Scientist: How does an antibody grip a helical surface where oily side chains lie among acidic ones? It has to cover the former without stranding the latter away from water. Our target is an Hpt domain-containing protein from Rhodobacterales, and the binder is an antibody Fv.

The target sequence: MIDWNKVHELREDIGREDFSEVVDLFLEEVELTIAALGNADRSMEHDLHFLKGSASNLGFVAFADLCRQGETAASQGNAGKVNVPEIVGIYRDSKDAFLTDFDLKLAG

The starting design: VH: QVQLVQSGAEVKKPGSSVKVSCKASGYTFIIHAISWVRQAPGQGLEWIGGIIPIFGIANYNAKFQGRVTITVDKSTTTAYMELSSLRSEDTAVYFCARSHVKRKKPGMDVWGQGTTVTVSS VL: DIQMTQSPSSLSASVGDRVTITCKASQSGDINVAWYQQKPGKAPKFLIYANSNLHSGVPDRFSGSGSGTDFTLTISSLQPEDFATYFCQQDYNYILTFGQGTKLEIK

A model of the two together, with the target as the first chain:
Amino acid sequence: MIDWNKVHELREDIGREDFSEVVDLFLEEVELTIAALGNADRSMEHDLHFLKGSASNLGFVAFADLCRQGETAASQGNAGKVNVPEIVGIYRDSKDAFLTDFDLKLAG
Amino acid sequence: QVQLVQSGAEVKKPGSSVKVSCKASGYTFIIHAISWVRQAPGQGLEWIGGIIPIFGIANYNAKFQGRVTITVDKSTTTAYMELSSLRSEDTAVYFCARSHVKRKKPGMDVWGQGTTVTVSS
Amino acid sequence: DIQMTQSPSSLSASVGDRVTITCKASQSGDINVAWYQQKPGKAPKFLIYANSNLHSGVPDRFSGSGSGTDFTLTISSLQPEDFATYFCQQDYNYILTFGQGTKLEIK
């Protein structure tokens, strides 16, 4: 669900002082995008592309995988077959796991 | 001193490729998007694409999809734009520009000096 | 994608004039418009973000307004340094589009 090695690499790349700001930015932007996912005035493909990329870089690997599958389906004209509730659910589970274990996994 | 410093002018033949660099300094590179914008002689501004370094995602103007690749090197805080299969119509000044990642603060607040790319036989 | 149409394409004005430049989006939506000033041989300079917010250091004679599909940039009292080309730019669904530009010339 969470690739903590990627999370550690990201923290080392950006520095410990900036890392919490980056996590806050990630959560804010992803949640705005998830809330709008599937709206008629938005591109499903572009939203899922954003979600895939951001999730991959923060180690939300299960969420990123579903976003990649949905992006592919939307790019092929199958946006209506994208399982939005499942994508939202895996994000919530990933966020809960990330925040629950944050201090323990990133101690040091 | 927030700065974007671009690589020097290029003269290219049709069918070749060009890769322009954009070195960022004076700010936290990974939390700002980098866009590439071009301007042909006497013409307006045309957005090519952009990348958000922290998320590693790029978005492109459909006109350039398949010919352009935008990348970043986080360790050198440098963005790159590579345009392939060059045509004479690609002769332009190419700018990089930074914007905040947050959606409610759109706008390219810092620009590079521009890189002239000339495509001629 | 949303197309942005600026008008006029050029205008002549005198120092002290009030000028208005418009941008029209091809469709409505959650559109945020930015405005830029560009002088010959220079990179664009950022003026306005999110339709009406002045960027830091921009003189208050510049203002932006608009919503839906119609957006404006106003210069309340034109100064010699304001003769330039002006561009609007929208950001919609991760895709950016510029208007074609408005050249503001000294009369």
């Amino acid at each position: 669900m969470i690739d903590w090695n990627k999370v550690h690499e990201l923290r080392e790349d950006i520095g410990r002082e900036d890392f919490s700001e980056v996590v806050d930015l990630f959560l804010e932007e992803v949640e705005l995008t998830i809330a709008a996912l599937g709206n008629a005035d938005r591109s499903m493909e572009h939203d899922l592309h954003f979600l895939k990329g951001s999730a991959s870089n923060l180690g939300f690997v299960a969420f990123a995988d579903l976003c990649r599958q949905g992006e592919t389906a939307a790019s092929q004209g199958n946006a209506g077959k994208v399982n939005v509730p499942e994508i939202v659910g895996i994000y919530r589970d990933s966020k809960d796991a990330f925040l629950t274990d944050f201090d323990l996994k990133l101690a040091g | 001193q927030v700065q974007l410093v671009q690589s020097g002018a290029e003269v290219k033949k049709p069918g070749s490729s060009v890769k322009v660099s954009c070195k960022a300094s004076g700010y936290t590179f990974i939390i700002h998007a980098i866009s590439w914008v071009r301007q042909a002689p006497g013409q307006g501004l045309e957005w090519i694409g952009g990348i958000i370094p922290i998320f590693g995602i790029a978005n492109y103007n459909a006109k350039f999809q398949g010919r352009v690749t935008i990348t970043v090197d986080k360790s050198t805080t440098t963005a790159y734009m590579e345009l392939s299969s060059l045509r004479s119509e690609d002769t332009a000044v190419y700018f990089c520009a930074r914007s905040h990642v947050k959606r409610k603060k759109p706008g390219m607040d810092v620009w590079g000096q521009g890189t002239t790319v000339t495509v001629s036989s | 994608d949303i197309q942005m149409t600026q008008s006029p394409s050029s205008l002549s004005a005198s120092v002290g004039d009030r000028v208005t430049i418009t941008c029209k989006a091809s469709q409505s939506g959650d559109i945020n418009v930015a405005w830029y000033q560009q002088k010959p041989g220079k990179a664009p300079k950022f003026l306005i973000y999110a339709n009406s917010n002045l960027h830091s250091g921009v003189p208050d004679r510049f203002s932006g307004s608009g919503s839906g599909t119609d957006f404006t940039l106003t210069i309340s009292s034109l100064q010699p340094e304001d003769f330039a080309t002006y561009f609007c730019q929208q950001d919609y669904n991760y895709i950016l589009t510029f208007g074609q530009g408005t050249k503001l010339e000294i009369k």

Colleague: The structures and binding outcomes here are all computed predictions, not measurements. Numbering is sequential along each chain. Binder residues are marked heavy or light, and the others belong to the target.

Scientist: For the first trial, is it true that light I95M would leave binding unaffected?

Colleague: Yes, predicted binding is essentially unaffected. The swap replaces a branched hydrophobic side chain in CDR-L3 with a flexible one. Neither version can be placed reliably on the target, so there are no contacts to compare. The start remains the working design.

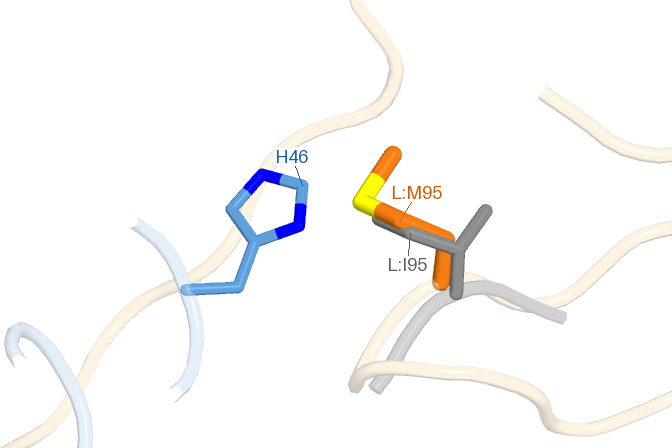
Light I95M near target H46, with the old side chain gray, the new one orange and the target in blue. Dashes in these pictures mark polar contacts in a single prediction; the text follows the consensus of the predictions, so the two can differ.

Scientist: Would you categorise heavy A58T as affinity-enhancing, reducing or neutral?

Colleague: Affinity-enhancing, in the prediction. The binder now has a credible placement, with this CDR-H2 threonine just brushing target H49. Threonine adds a hydroxyl and a branch that might steady the loop, but so faint a contact hardly explains the gain. Heavy A58T joins the working design.

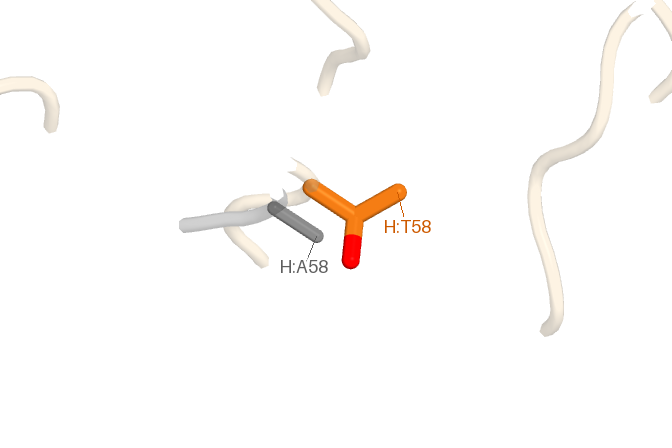
Heavy A58T, with no target residue near enough to be drawn.

Scientist: What's the binding outcome of heavy V101H?

Colleague: A large predicted reduction. The CDR-H3 valine rests against target L25, whereas the histidine version has no dependable placement. A larger, polar ring is probably a poor partner for that leucine, so the valine stays.

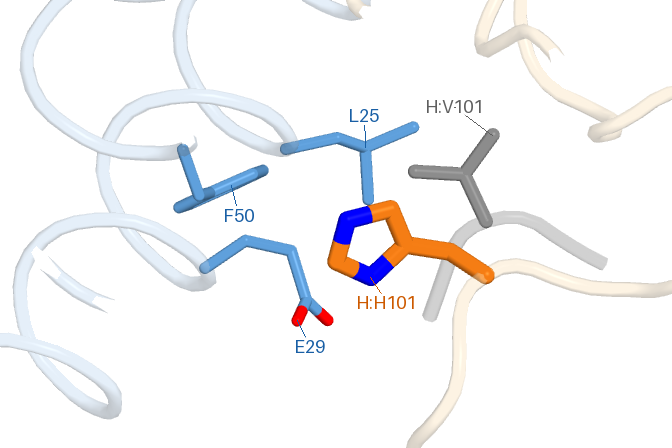
Heavy V101H with target L25, E29 and F50.

Scientist: True or false: light D30N would cost the binder some of its binding.

Colleague: False; modelled binding is retained. This CDR-L1 aspartate only grazes target D41, and asparagine makes no lasting contact. Removing a negative charge near another might seem useful, but the encounter appears too marginal to matter. The swap is not carried forward.

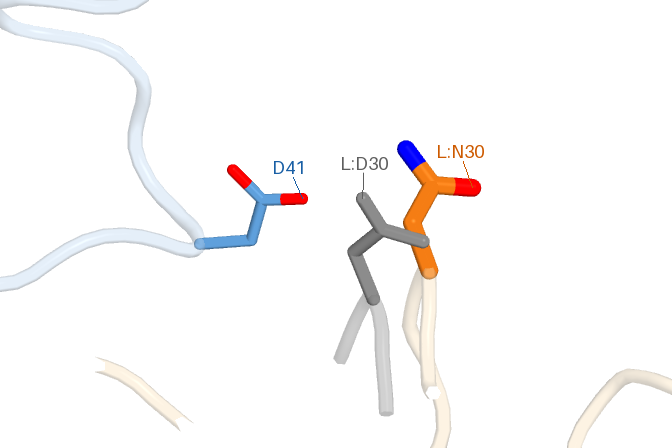
Light D30N with target D41.

Scientist: Can you tell me whether heavy F55I improves or worsens binding?

Colleague: Neither; it is predicted to be neutral. This CDR-H2 phenylalanine lies against target F26, F50 and S54, while its backbone hydrogen-bonds to N57. Isoleucine keeps all of that and adds G53. Elsewhere, heavy I30 meets D13, heavy I31 meets V22 and heavy I57 meets H49, while heavy I54 leaves V22. An aromatic ring seems dispensable, but the rearrangement brings no net benefit, and phenylalanine stays.

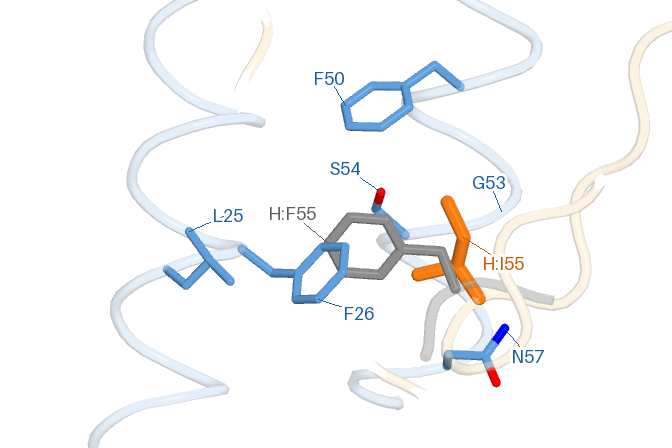
Heavy F55I among target L25, F26, F50, G53, S54 and N57.

Scientist: Does heavy F55L strengthen binding?

Colleague: No, computed binding gets weaker. Leucine keeps F26, S54 and the backbone bond, and leans on N57, but loses F50. Heavy I54 also moves from V22 to F26. Because leucine and isoleucine are the same size, the difference probably lies in where they branch and which surfaces they can reach. The working design is unchanged.

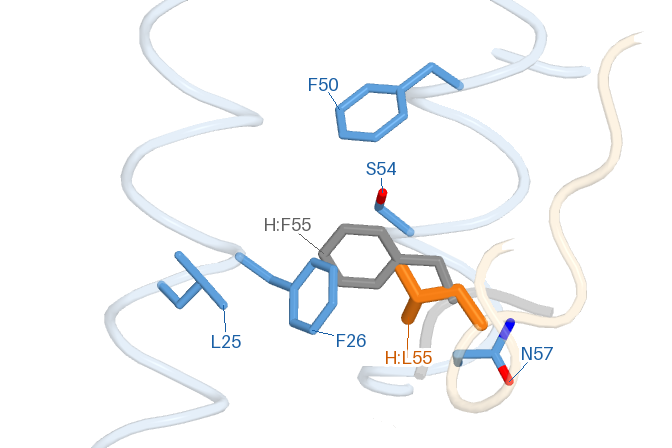
Heavy F55L among target L25, F26, F50, S54 and N57.

Scientist: Is it true that heavy F55H + heavy R103K would leave binding unaffected?

Colleague: No, predicted binding drops sharply, and the binder no longer settles in a reliable position. Histidine puts a polar ring where phenylalanine meets target F26 and F50. In CDR-H3, heavy R103 forms a salt bridge with E29 and hydrogen-bonds to its backbone and to T33, despite the nearby positive R42. Lysine keeps the charge but lacks arginine's spread of hydrogen-bond donors. Either swap could be responsible, and neither is kept.

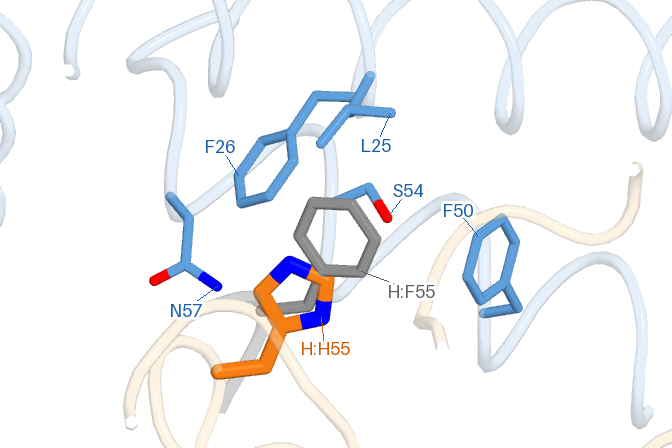
Heavy F55H among target L25, F26, F50, S54 and N57.

Scientist: How would you categorise the effect of light G29V + light Y92K on affinity?

Colleague: It is modelled as affinity-enhancing. In CDR-L3, the tyrosine lies against target D41 and hydrogen-bonds to its backbone, while lysine forms a salt bridge with it. In CDR-L1, the glycine skims D41 and valine has no stable contact. Heavy I52 gains F50, light N93 loses S43, and light D30 now sits close to the like charge of D41. The new charge pair is a plausible cause, though this trial cannot separate the swaps. Both enter the working design.

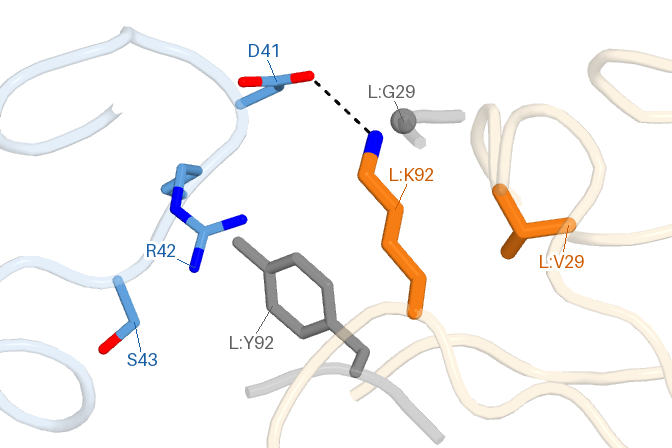
Light G29V + light Y92K with target D41, R42 and S43.

Scientist: What's the binding outcome of heavy I57K?

Colleague: A reduction in predicted binding. This CDR-H2 isoleucine covers target F50, G53 and S54. Lysine still touches F50 and makes a salt bridge with E29, but the binder shifts. Heavy I31 picks up D18 and V22, and heavy I52 trades F50 for L25. The backbone hydrogen bonds from heavy F55 to N57 and heavy T58 to H49 disappear. The salt bridge apparently cannot repay that disruption, so isoleucine stays.

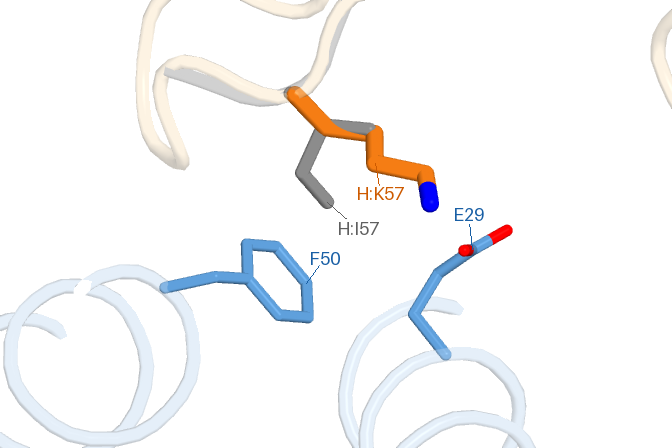
Heavy I57K with target E29 and F50, the old binder laid onto the new pose.

Scientist: True or false: heavy F55M would cost some binding.

Colleague: True, a great deal of predicted binding is lost. In the working design, phenylalanine contacts F26 and S54 and bonds through its backbone to N57. With methionine, no trustworthy arrangement emerges. It is hydrophobic too, but may be too flexible to hold the shape this spot needs. The swap is dropped.

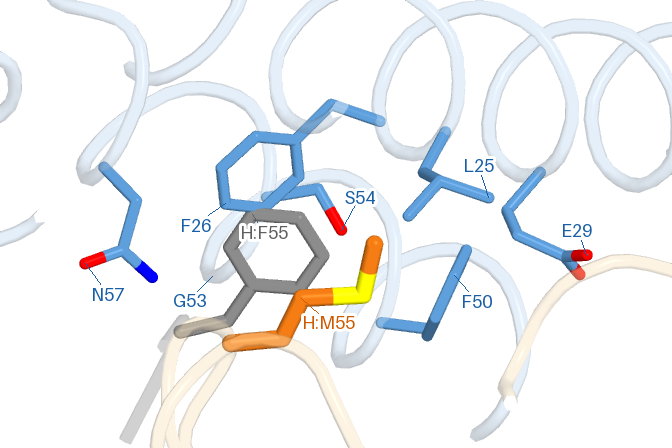
Heavy F55M among target residues including L25, F26, F50, S54 and N57.

Scientist: Does heavy I57Q + heavy K104Y improve or worsen binding?

Colleague: It worsens computed binding greatly. Glutamine touches H49 and F50, giving up the isoleucine's contacts with G53 and S54. In CDR-H3, tyrosine forfeits the lysine's salt bridge with E28 and finds no steady partner. Heavy I52 also loses F50, although light K92 gains a hydrogen bond to the D41 backbone. Poorer packing and the lost charge pair could both contribute, and neither swap is kept.

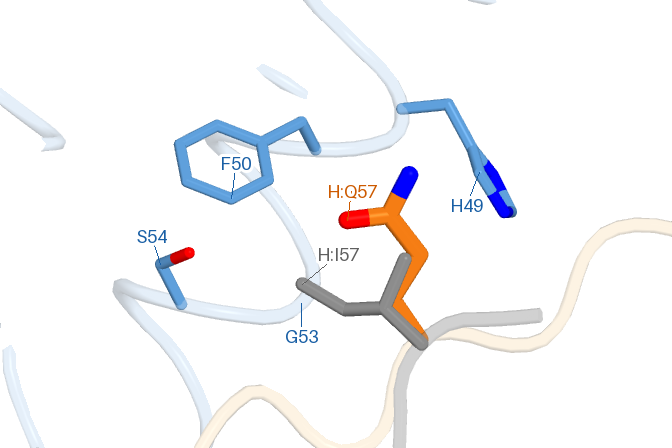
Heavy I57Q with target H49, F50, G53 and S54.

Scientist: Does heavy G56D strengthen binding?

Colleague: Yes, it is predicted to. Glycine and aspartate alike only skim target N57, but the neighbouring heavy F55 now reaches L25. Aspartate allows the backbone less freedom than glycine, so it may hold CDR-H2 in a shape that seats the ring better. That is an inference, since its own contacts don't explain the gain. Heavy G56D goes into the working design.

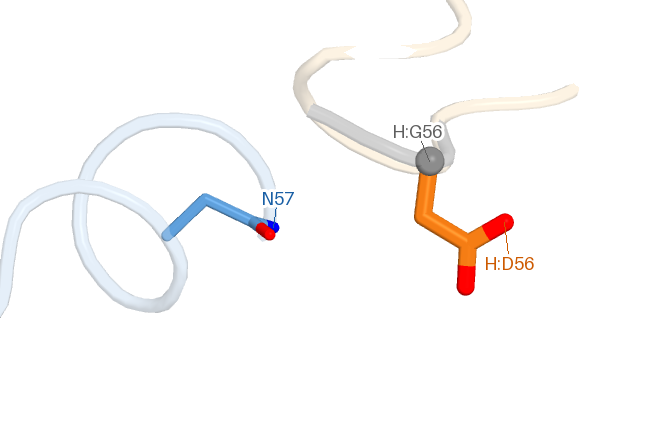
Heavy G56D with target N57.

Scientist: Is it true that heavy V101L + light I95F would leave binding unaffected?

Colleague: No, binding is expected to drop. Each larger side chain keeps its partner, L25 for heavy L101 and H46 for light F95. However, heavy F55 and heavy K102 both lose touch with L25. The added bulk may hold them away, though I can't assign that to one swap. The smaller residues stay.

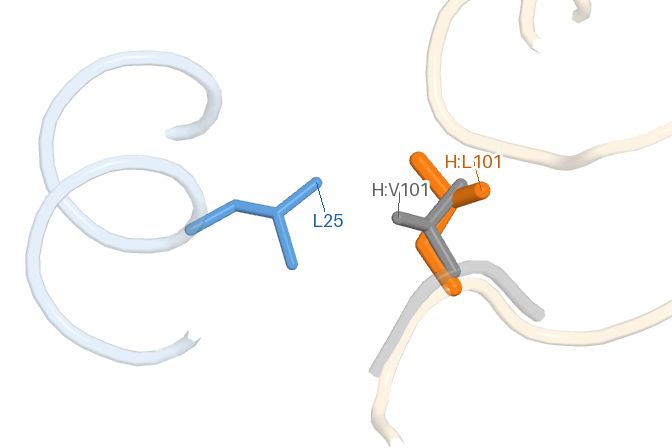
Heavy V101L with target L25.

Scientist: Categorise heavy I57K + light K92R: affinity-enhancing, reducing or neutral.

Colleague: Strongly affinity-reducing, as modelled, and the binder sits differently on the target. Where heavy I57 covers F50 and G53, lysine lies against E29 and F50, this time without a salt bridge. Light R92 remains positive yet loses the bridge to D41 and has no lasting contact. Heavy I57K is already unfavourable alone in the earlier trial, so the arginine's share is uncertain. Both are left out.

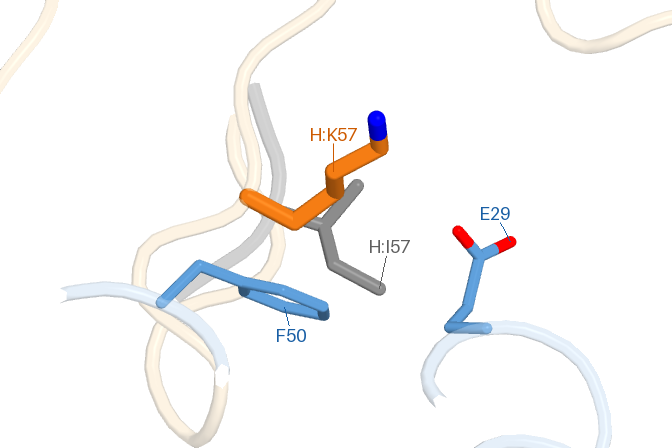
Heavy I57K with target E29 and F50, the old binder superimposed on the new pose.

Scientist: What's the binding outcome of heavy I54Y + heavy T58N?

Colleague: A large computed reduction. In CDR-H2, heavy I54 rests on the nonpolar V22, whereas tyrosine lies against the acidic D13. Asparagine preserves the threonine's backbone hydrogen bond to H49. Around them, heavy I30 gains V22, heavy I52 gains F26, heavy I31 loses E21, and heavy F55 exchanges packing against L25 for N57. The bulky tyrosine may push the hydrophobic cluster out of register, but the asparagine could matter too. Neither is adopted.

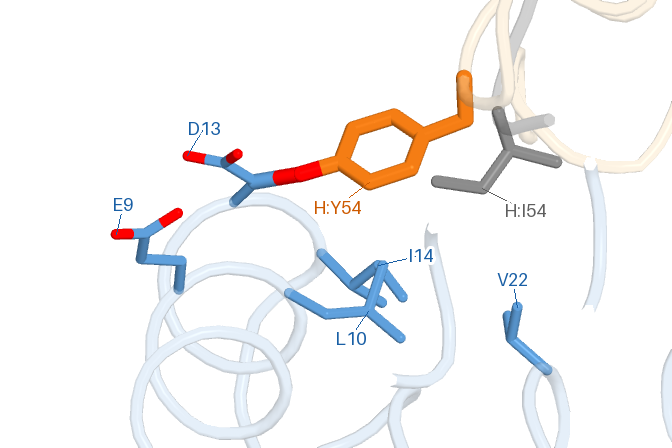
Heavy I54Y with target E9, L10, D13, I14 and V22.

Scientist: True or false: heavy I57L would cost some binding.

Colleague: True, predicted binding falls. Leucine keeps F50 but touches H49 in place of G53. Heavy I52 loses F50, and heavy F55 loses L25. Merely moving a branch seems enough to unsettle the neighbours, so isoleucine stays.

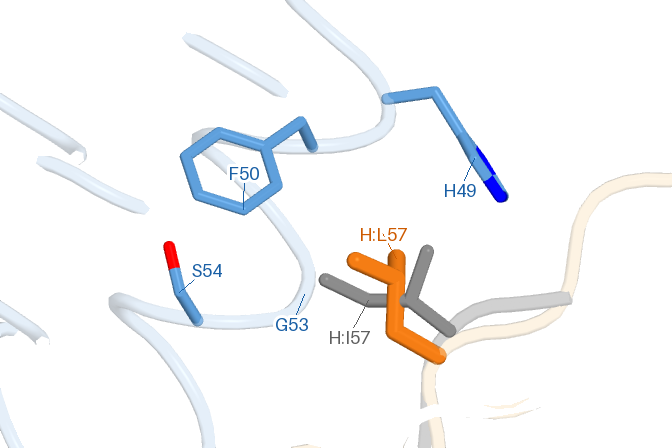
Heavy I57L with target H49, F50, G53 and S54.

Scientist: Which design comes out best overall?

Colleague: The one carrying heavy G56D + heavy A58T + light G29V + light Y92K. Its predicted binding is far better than the start's, with moderate confidence in the modelled interface.

Its sequence: VH: QVQLVQSGAEVKKPGSSVKVSCKASGYTFIIHAISWVRQAPGQGLEWIGGIIPIFDITNYNAKFQGRVTITVDKSTTTAYMELSSLRSEDTAVYFCARSHVKRKKPGMDVWGQGTTVTVSS VL: DIQMTQSPSSLSASVGDRVTITCKASQSVDINVAWYQQKPGKAPKFLIYANSNLHSGVPDRFSGSGSGTDFTLTISSLQPEDFATYFCQQDKNYILTFGQGTKLEIK

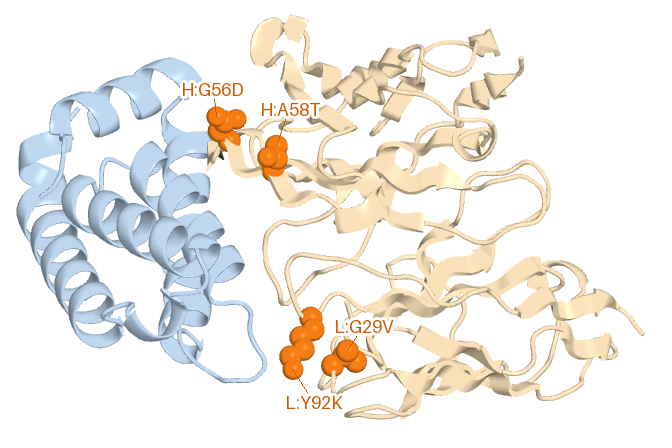
The whole final complex, with the target pale blue, the binder pale orange and side chains that differ from the start as orange spheres.

Scientist: So what does this target want from a binder?

Colleague: The predictions favour closely fitted hydrophobic side chains over target V22, L25, F26 and F50. That means phenylalanine or isoleucine at heavy 55, isoleucine at heavy 57 and valine at heavy 101, with heavy I52 and heavy I54 completing the cover. Aspartate at heavy 56 and threonine at heavy 58 help, possibly by shaping the loop whose backbone bonds to N57 and H49.

Around that patch, the favoured design pairs positive residues with target acids: heavy K102 with E28, heavy R103 with E29 and light K92 with D41. Light N93 and light Y94 add hydrogen bonds to R42 and D47, and light I95 rests against H46.

The predictions argue against putting polar or charged side chains on the hydrophobic patch, even for a new salt bridge. The paired swaps also suggest caution with extra bulk. Nor are hydrophobic residues interchangeable here: leucine at heavy 55 or 57 and methionine at heavy 55 all lower predicted binding.